# Fitting an antibody to a Streptococcus suis DUF1310 protein

A tyrosine on a helix marks this site on the target, a DUF1310 family protein from Streptococcus suis (possibly one domain of it). Loops from both chains of an antibody Fv gather around its ring. Every structure here is computed, as is every verdict on whether binding rises, falls or holds; nothing is measured.

Target: MRKIVEEQLKYLDNEALSEEGLIKTYEIDDSSIIHSPMGGISFNIFLNSDRKLRVVFELEKDSNTGKIEYSGGGYSSEVKKLVGEINND

Starting Fv: VH: QVQLVQSGAEVKKPGSSVKVSCKASGGTLSNYAVSWVRQAPGQGLEWMGGIIFISGTANYAQKFQGRVTITADESTSTAYMELSSLRSEDTAVYYCARSPVHRTIFGFLIDAKLDIWGQGTTVTVSS VL: QSALTQPASVSASPGQSITISCTGTSSGVRRLRFVSWYQQHPGKAPKLLIFDVNKRPSGVSHRFSGSKSGNTASLTISGLQAEDEADYYCASARGENDIVFGTGTKVTVL

Co-folded model of the target and the binder:
Amino acid sequence: MRKIVEEQLKYLDNEALSEEGLIKTYEIDDSSIIHSPMGGISFNIFLNSDRKLRVVFELEKDSNTGKIEYSGGGYSSEVKKLVGEINND
Amino acid sequence: QVQLVQSGAEVKKPGSSVKVSCKASGGTLSNYAVSWVRQAPGQGLEWMGGIIFISGTANYAQKFQGRVTITADESTSTAYMELSSLRSEDTAVYYCARSPVHRTIFGFLIDAKLDIWGQGTTVTVSS
Amino acid sequence: QSALTQPASVSASPGQSITISCTGTSSGVRRLRFVSWYQQHPGKAPKLLIFDVNKRPSGVSHRFSGSKSGNTASLTISGLQAEDEADYYCASARGENDIVFGTGTKVTVL
Repeated sequence: MRKIVEEQLKYLDNEALSEEGLIKTYEIDDSSIIHSPMGGISFNIFLNSDRKLRVVFELEKDSNTGKIEYSGGGYSSEVKKLVGEINND
Repeated sequence: QVQLVQSGAEVKKPGSSVKVSCKASGGTLSNYAVSWVRQAPGQGLEWMGGIIFISGTANYAQKFQGRVTITADESTSTAYMELSSLRSEDTAVYYCARSPVHRTIFGFLIDAKLDIWGQGTTVTVSS
Repeated sequence: QSALTQPASVSASPGQSITISCTGTSSGVRRLRFVSWYQQHPGKAPKLLIFDVNKRPSGVSHRFSGSKSGNTASLTISGLQAEDEADYYCASARGENDIVFGTGTKVTVL
């Protein structure tokens, strides 16, 4: 799970989780974890120790490989503003 | 092995249009974007625009906005680039190239990893 | 769109090392993303040398390496050989959907 989260954060900010990045840290909200009967999982994370920087992850089992993979999610407006700055907006 | 095969060279008059095709063989483009990159004689590489195959979404460099149209036919694994209102400055080699598309929390993201290039199509615009 | 800035030319003798810079601009690409490098011999399509700043595709010599510091990426060619004489381009993603190339560098092997 952490590998998928970190991959997604680096797509958003390729310097994520470093001093040069705008995304510096993340925390998984363990209380938000929901398992589906089909082997999927949903959970929240918070960026930079800021509960306003919330990202929702939805992971699903790939029928071909049997691996859990990123399938979607959501994000707060504060995350959108942060990523706009990262993407040279 | 995936290859990108482009349509043949073209000679055009100013004011006309050209449409170049780019077909993948040996694989599909469903997880990729196709970019169009041109190179005028003695000049560098210039990105014109690209298309995400799975969504059909095209994006264009500002310089070409309004003159270029990029389309894709997923069933034949073929991308097309049409450039209108041709001028002598449009004389160039036109390349297609693919890059990975990543699924992110904000949608699709085009990587700058252009790993496979077409052979190039020479377009000459002269009067 | 703005191009990434590269030196116009670099030359060195066989066996030497060279470094080619690639710098974004405040009006164009302020943060380099997914940096890649391409080699182009005359009359040929470009060939991918480096992706994601410092990763080599299979089949690319270990003499090619990449790095990034701030808004400047670098390609280093060690042990320069005659076949390395070519044009070199960097590229970066811009936003979600755009790609921006560098101005290009002609490498001459003396």

That tyrosine is Y11. Binder residues are marked HC (heavy chain) or LC (light chain) and numbered sequentially along each; unmarked residues are the target's. Each trial mutates the incumbent, the best design so far.

## Trial 1

Q: HC F106 in CDR-H3 packs against L12, Y75, V79, K80 and V83. LC R33 in CDR-L1 hydrogen-bonds to N87 and the Y11 backbone. If you tried HC F106Y with LC R33K, what would you anticipate?

A: A large decline in predicted binding, with no reliable pose. The added hydroxyl may suit a greasy patch poorly, and lysine may not reproduce arginine's hydrogen bonds.

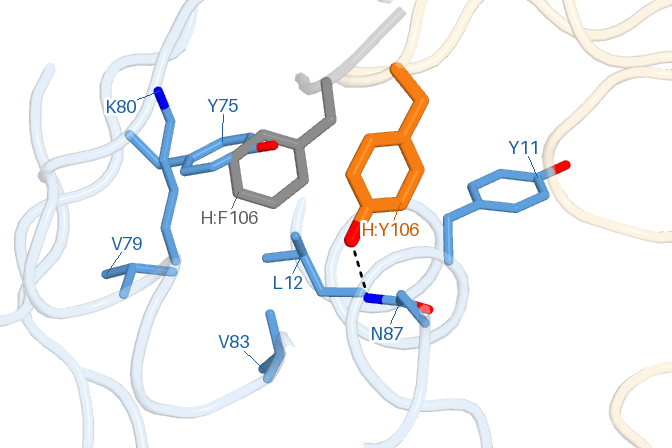
HC F106Y near L12, Y75 and V83, with the old side chain gray, the new one orange and target residues blue. Dashes in these pictures mark polar contacts in a single prediction; the text follows the consensus of the predictions, so the two can differ.

## Trial 2

Q: HC I105 rests on L12, V55 and Y70, LC G28 grazes N88, and LC R33 holds Y11 and N87. Can I order HC I105F, LC G28T and LC R33L without worry?

A: No, predicted binding drops steeply, and the complex cannot be placed confidently. Phenylalanine may be too bulky, and leucine has no side-chain hydrogen bonds to offer, but the effects are inseparable here.

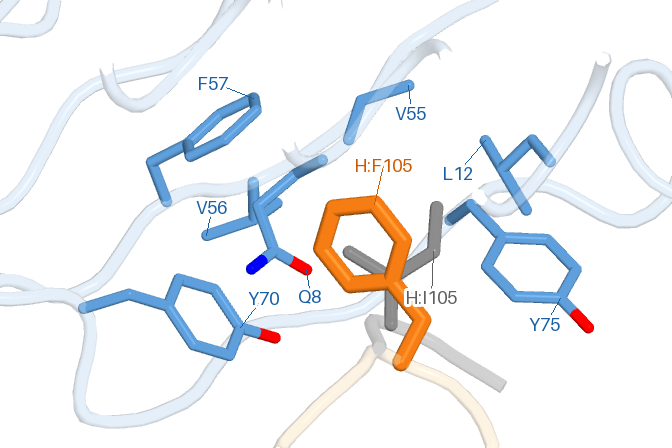
HC I105F beside L12, V55, F57 and Y70.

## Trial 3

Q: I only have budget for predicted improvements. HC T104 leans on Y11. Does HC T104S qualify?

A: It doesn't; computed binding goes down and the pose becomes uncertain. Serine lacks threonine's methyl group, which may help packing or loop shape in this particular background.

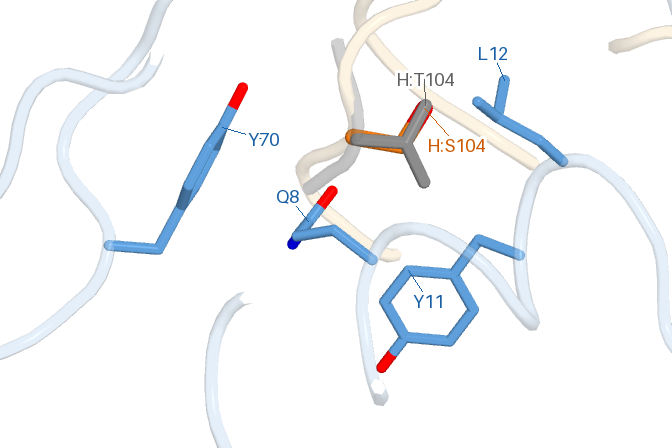
HC T104S with Q8, Y11, L12 and Y70.

## Trial 4

Q: HC H102 and HC T104 touch Y11, while HC I105 meets Y70 through both side chain and backbone. What would you expect from HC H102P, HC T104P and HC I105P?

A: A severe predicted decline, without a trustworthy pose. Proline restricts the backbone and has no amide hydrogen to donate, so these mutations probably distort CDR-H3.

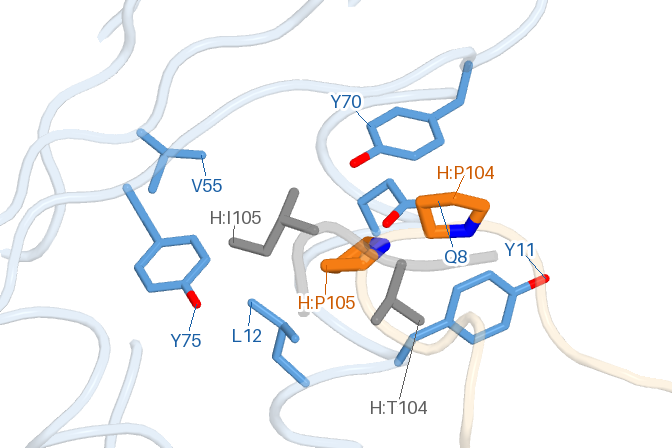
HC I105P and HC T104P, laid onto the earlier design's pose, near Y11, L12 and Y70.

## Trial 5

Q: HC R103 lies against Y70, and its backbone hydrogen-bonds to Q8. Is HC R103G safe to order?

A: No, binding is predicted to drop, and no dependable pose emerges. Glycine gives up the side-chain packing and may leave the loop too floppy.

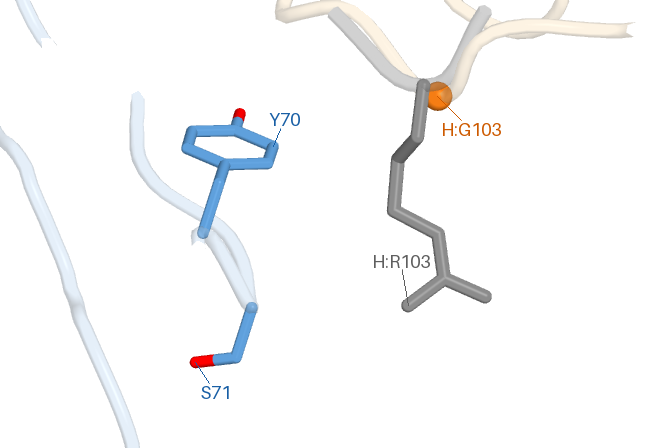
HC R103G near Y70 and S71.

## Trial 6

Q: LC G28 in CDR-L1 only brushes N88. Does LC G28K earn a place in a budget for improvements?

A: It doesn't; predicted binding is flat. The lysine finds no lasting partner, suggesting a peripheral position. LC R94 gains contact with D89, while LC R30 loses N88 and HC F106 loses V79. The starting design remains the incumbent.

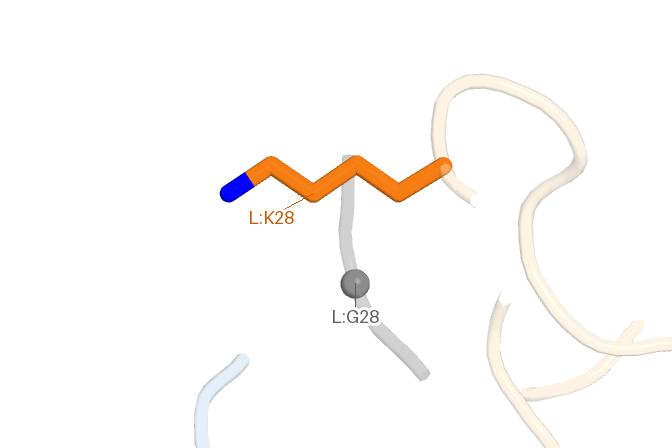
LC G28K, with the old binder laid onto the new pose and no target residue close enough to draw.

## Trial 7

Q: HC I105 and HC F106 share L12, and LC G95 in CDR-L3 makes a backbone-to-backbone hydrogen bond with N87. What would you anticipate from HC I105T, HC F106W and LC G95Q?

A: A large computed decline, with no convincing pose. Threonine brings polarity to a hydrophobic surface, tryptophan adds bulk, and glutamine may crowd a close backbone approach. Any of them could be responsible.

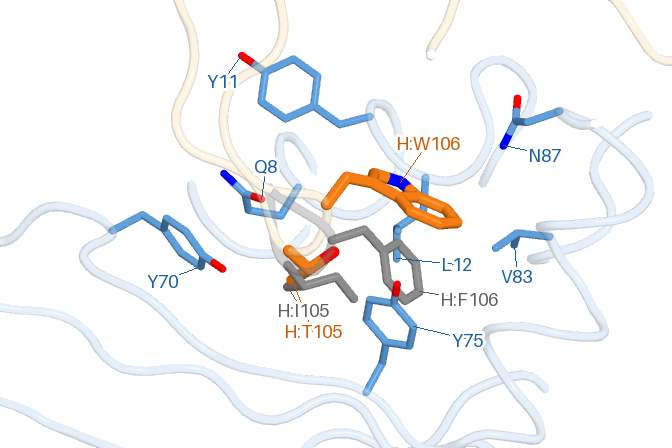
HC I105T and HC F106W near L12, Y70, Y75 and V83.

## Trial 8

Q: HC F106 sits among L12, Y75, V79, K80 and V83. Can I order HC F106Y alone without worry?

A: No, predicted binding drops and the pose is unreliable. Burying a hydroxyl here is a plausible cost. The fall is smaller than in trial 1, suggesting that LC R33K did additional harm there.

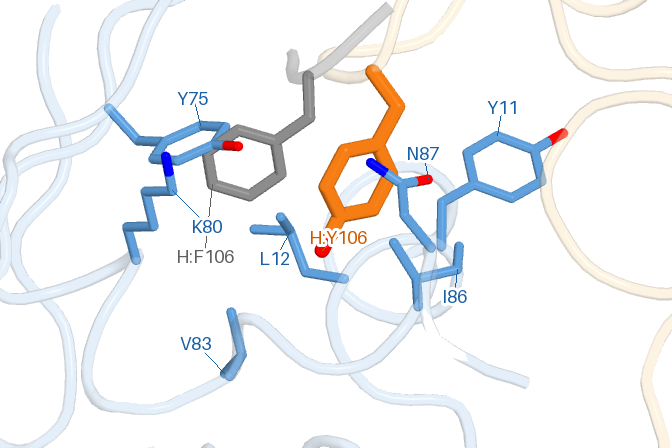
HC F106Y among L12, Y75, K80 and V83.

## Trial 9

Q: LC E96 in CDR-L3 scarcely reaches N87. If I fund only improvements, does LC E96R qualify?

A: It qualifies; predicted binding goes up, and this becomes the incumbent. The arginine hydrogen-bonds to N87 and packs against it. HC F106 also reaches N87, although LC R30 and LC R31 lose their bonds to N88. With E85 and D89 in this stretch, reversing the charge probably helps too.

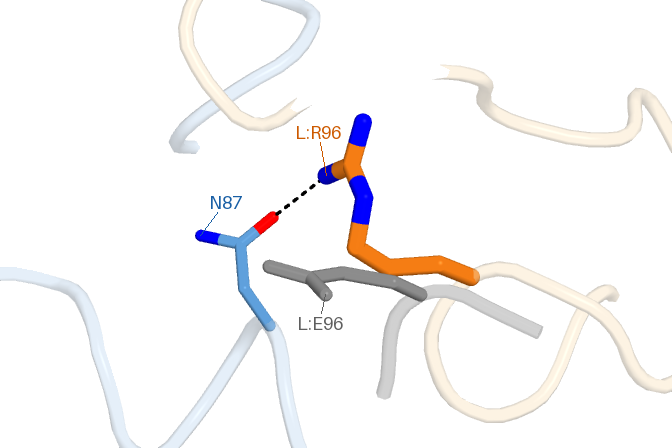
LC E96R beside N87.

## Trial 10

Q: HC I105 now covers L12, V55, F57, Y70 and Y75, with backbone bonds to Q8 and Y70. LC D98 has no stable contact. What would you expect from HC I105L with LC D98T?

A: A predicted improvement, and both are carried forward. Leucine keeps the backbone bonds and trades Y75 for G73, while threonine packs on D89. The HC T104 backbone also gains a bond to Y70. Better hydrophobic fit, one less acid near D89, or both could explain it.

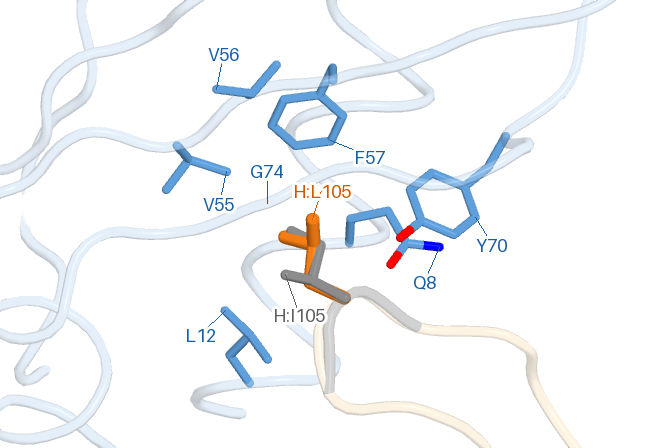
HC I105L among L12, V55, F57 and Y70.

## Trial 11

Q: LC G95 now skims the stretch from I86 to D89, and LC N97 hydrogen-bonds to D89. Are LC G95D and LC N97D safe to order together?

A: No, computed binding falls. LC D95 only grazes N88 and D89, LC D97 makes no lasting contact, and a salt bridge from LC R30 to E85 disappears. The acidic end of the target likely repels the added carboxylates.

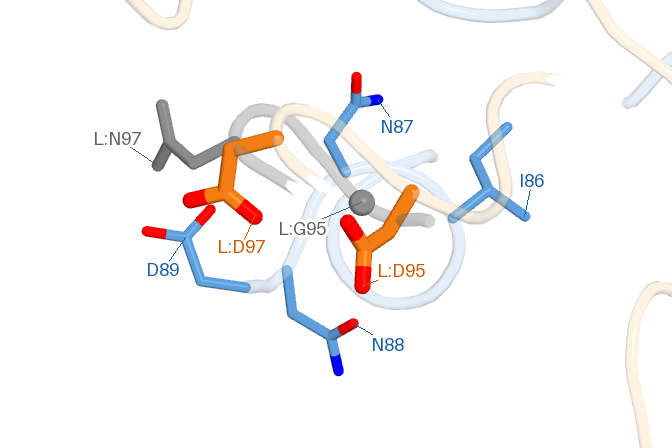
LC G95D and LC N97D near I86, N87, N88 and D89.

## Trial 12

Q: The HC R103 backbone bonds to Q8, HC L105 nestles against L12, V55 and F57, and LC R30 pairs with E85. Do HC R103M, HC L105R and LC R30D together merit my budget?

A: They don't; predicted binding plunges, leaving no credible pose. A charge on the hydrophobic patch and an acid facing E85 are both suspects, though neither is tested alone.

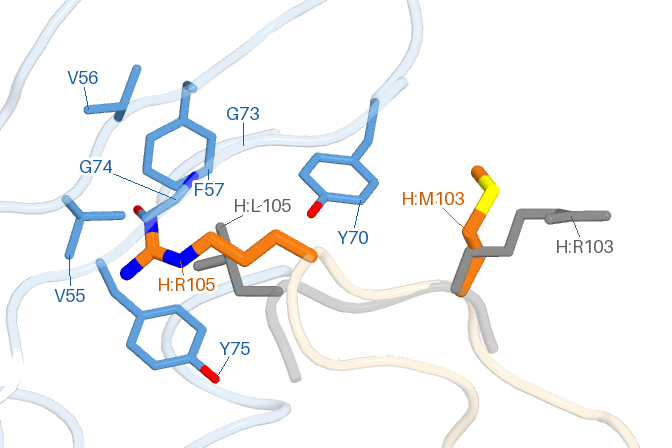
HC L105R and HC R103M, laid onto the earlier design's pose, near V55, F57 and Y70.

## Trial 13

Q: LC R96 hydrogen-bonds to N87 and, through its backbone, to D89, which LC N97 also holds. What would you anticipate from LC R96V with LC N97S?

A: A predicted decline. Valine still packs on N87 but loses the hydrogen bonds, and serine has no steady partner. The salt bridge to E85 goes too. These shorter side chains seem unable to maintain the polar network.

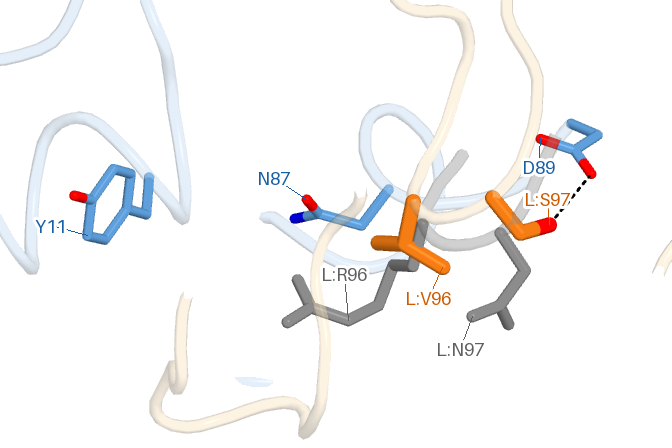
LC R96V and LC N97S with Y11, N87 and D89.

## Trial 14

Q: The LC L32 backbone hydrogen-bonds to N14, and LC R96 engages N87 and D89. Can I order LC L32W with LC R96S without worry?

A: No, binding is expected to drop. Tryptophan hardly meets N14, and serine bonds to D89 but lets go of N87. HC T104 and HC L105 also lose their backbone bonds to Y70. Removing the arginine may matter, as in trial 13, but neither trial isolates it.

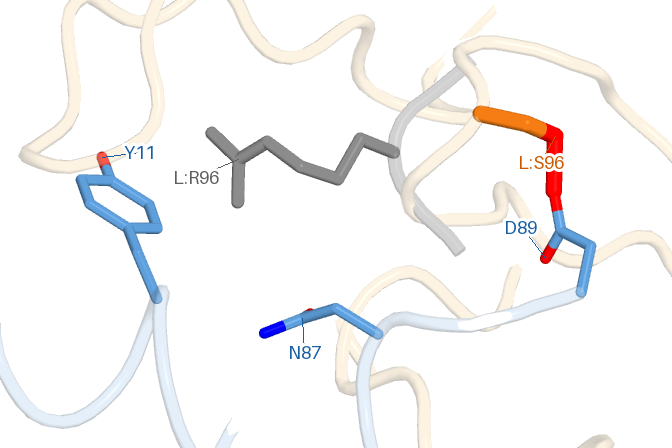
LC R96S with Y11, N87 and D89.

## Trial 15

Q: LC R33 hydrogen-bonds to N87 and the backbones of Y11 and I86, and rests on N14. Does LC R33L qualify as an improvement?

A: It doesn't; predicted binding goes down sharply. Leucine makes only glancing contact with N14 and N87. This lone mutation suggests that arginine's long reach and branched hydrogen-bonding tip are needed to bridge the two ends of the target chain.

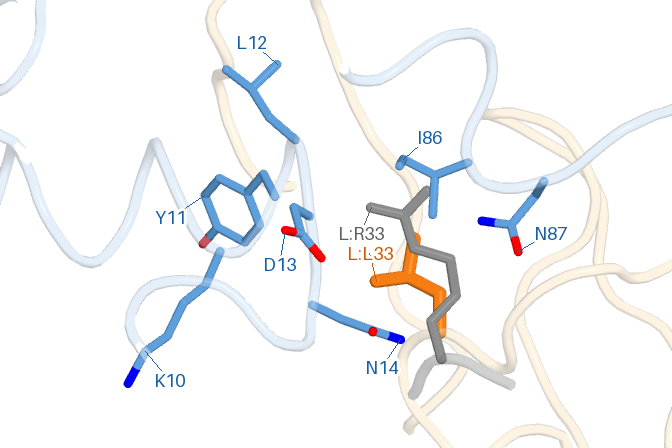
LC R33L near Y11, N14, I86 and N87.

## Trial 16

Q: HC T104 touches Y11 and bonds to Y70, HC F106 packs on L12, Y75, K80, V83 and N87, and LC R94 grazes N88 and D89. What would you expect from HC T104S, HC F106L and LC R94K?

A: A predicted improvement, making this the incumbent. Serine keeps threonine's contacts, lysine packs on D89, and HC L106 retains only L12. Meanwhile HC L105 gains G74 and Y75, so the loop may settle better with a smaller neighbor. The contacts do not fully explain the gain, and no single mutation can take credit. HC T104S alone fared worse in trial 3, so context appears to matter.

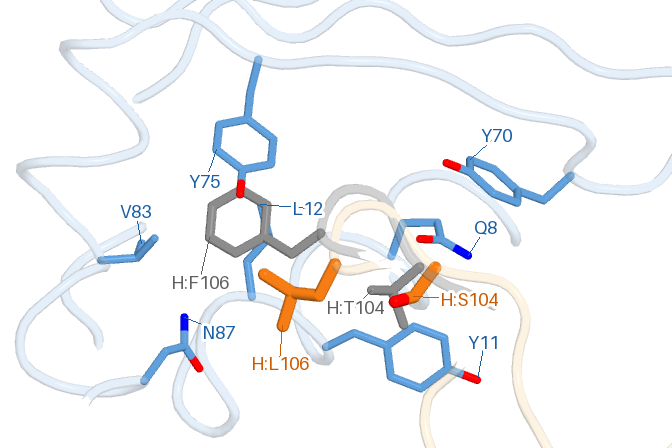
HC F106L and HC T104S near Y11, L12, Y70 and Y75.

## Trial 17

Q: HC L105 spans Q8, L12, V55, Y70 and G73 to Y75. LC R31 forms a salt bridge with D13 and contacts N14 and I86, while LC R33 holds Y11 and N87. Is it safe to order HC L105V, LC R31W and LC R33V?

A: No, predicted binding drops heavily and the pose shifts. Valine at HC 105 no longer reaches V55, LC W31 has no stable contact, and LC V33 merely packs on N14. Losing the arginines' polar bonds probably contributes, consistent with trial 15.

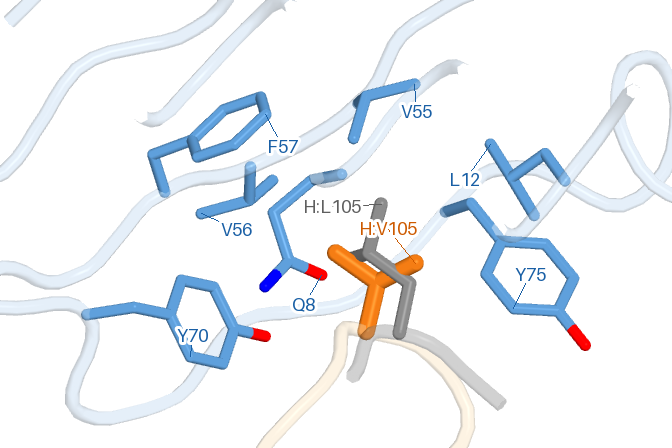
HC L105V near L12, V55, Y70 and Y75.

## The final design

The best design comes from trial 16 and carries HC T104S, HC I105L, HC F106L, LC R94K, LC E96R and LC D98T. Its predicted binding is far better than the starting design's, and its modelled interface is moderately confident.

Final Fv: VH: QVQLVQSGAEVKKPGSSVKVSCKASGGTLSNYAVSWVRQAPGQGLEWMGGIIFISGTANYAQKFQGRVTITADESTSTAYMELSSLRSEDTAVYYCARSPVHRSLLGFLIDAKLDIWGQGTTVTVSS VL: QSALTQPASVSASPGQSITISCTGTSSGVRRLRFVSWYQQHPGKAPKLLIFDVNKRPSGVSHRFSGSKSGNTASLTISGLQAEDEADYYCASAKGRNTIVFGTGTKVTVL

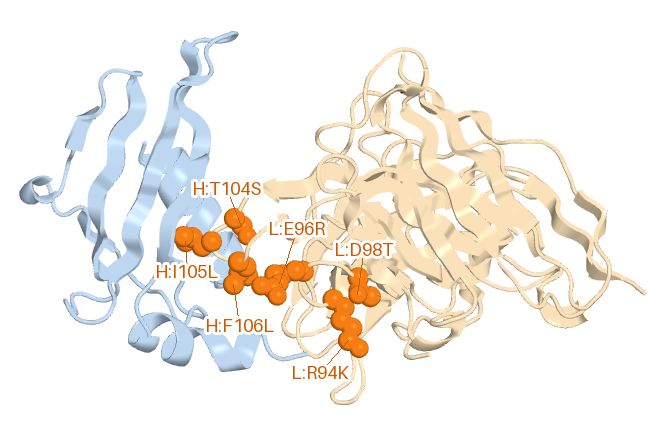
The whole final complex, with the target pale blue, the binder pale orange and side chains that differ from the start as orange spheres.

## What this target wants

The predictions favor a hydrophobic CDR-H3 tip. Leucine at HC 105 covers L12, V55, Y70 and Y75, while phenylalanine or leucine can serve at HC 106. The backbone from HC 103 to HC 105 bonds to Q8 and Y70, and HC H102, HC S104, HC L109 and LC F34 surround Y11.

On the light chain, they favor basic, hydrogen-bonding side chains. LC R33 has the clearest support, linking Y11 to N87, while LC R31 pairs with D13 and LC K68 with E15. Arginine is preferred to glutamate at LC 96, although its direct contacts do not persist in the final model.

The predictions argue against tyrosine at HC 106, glycine at HC 103 and replacing LC R33. Combined mutations also caution, less decisively, against prolines in CDR-H3, polar or charged residues at HC 105, and acids facing E85 or D89.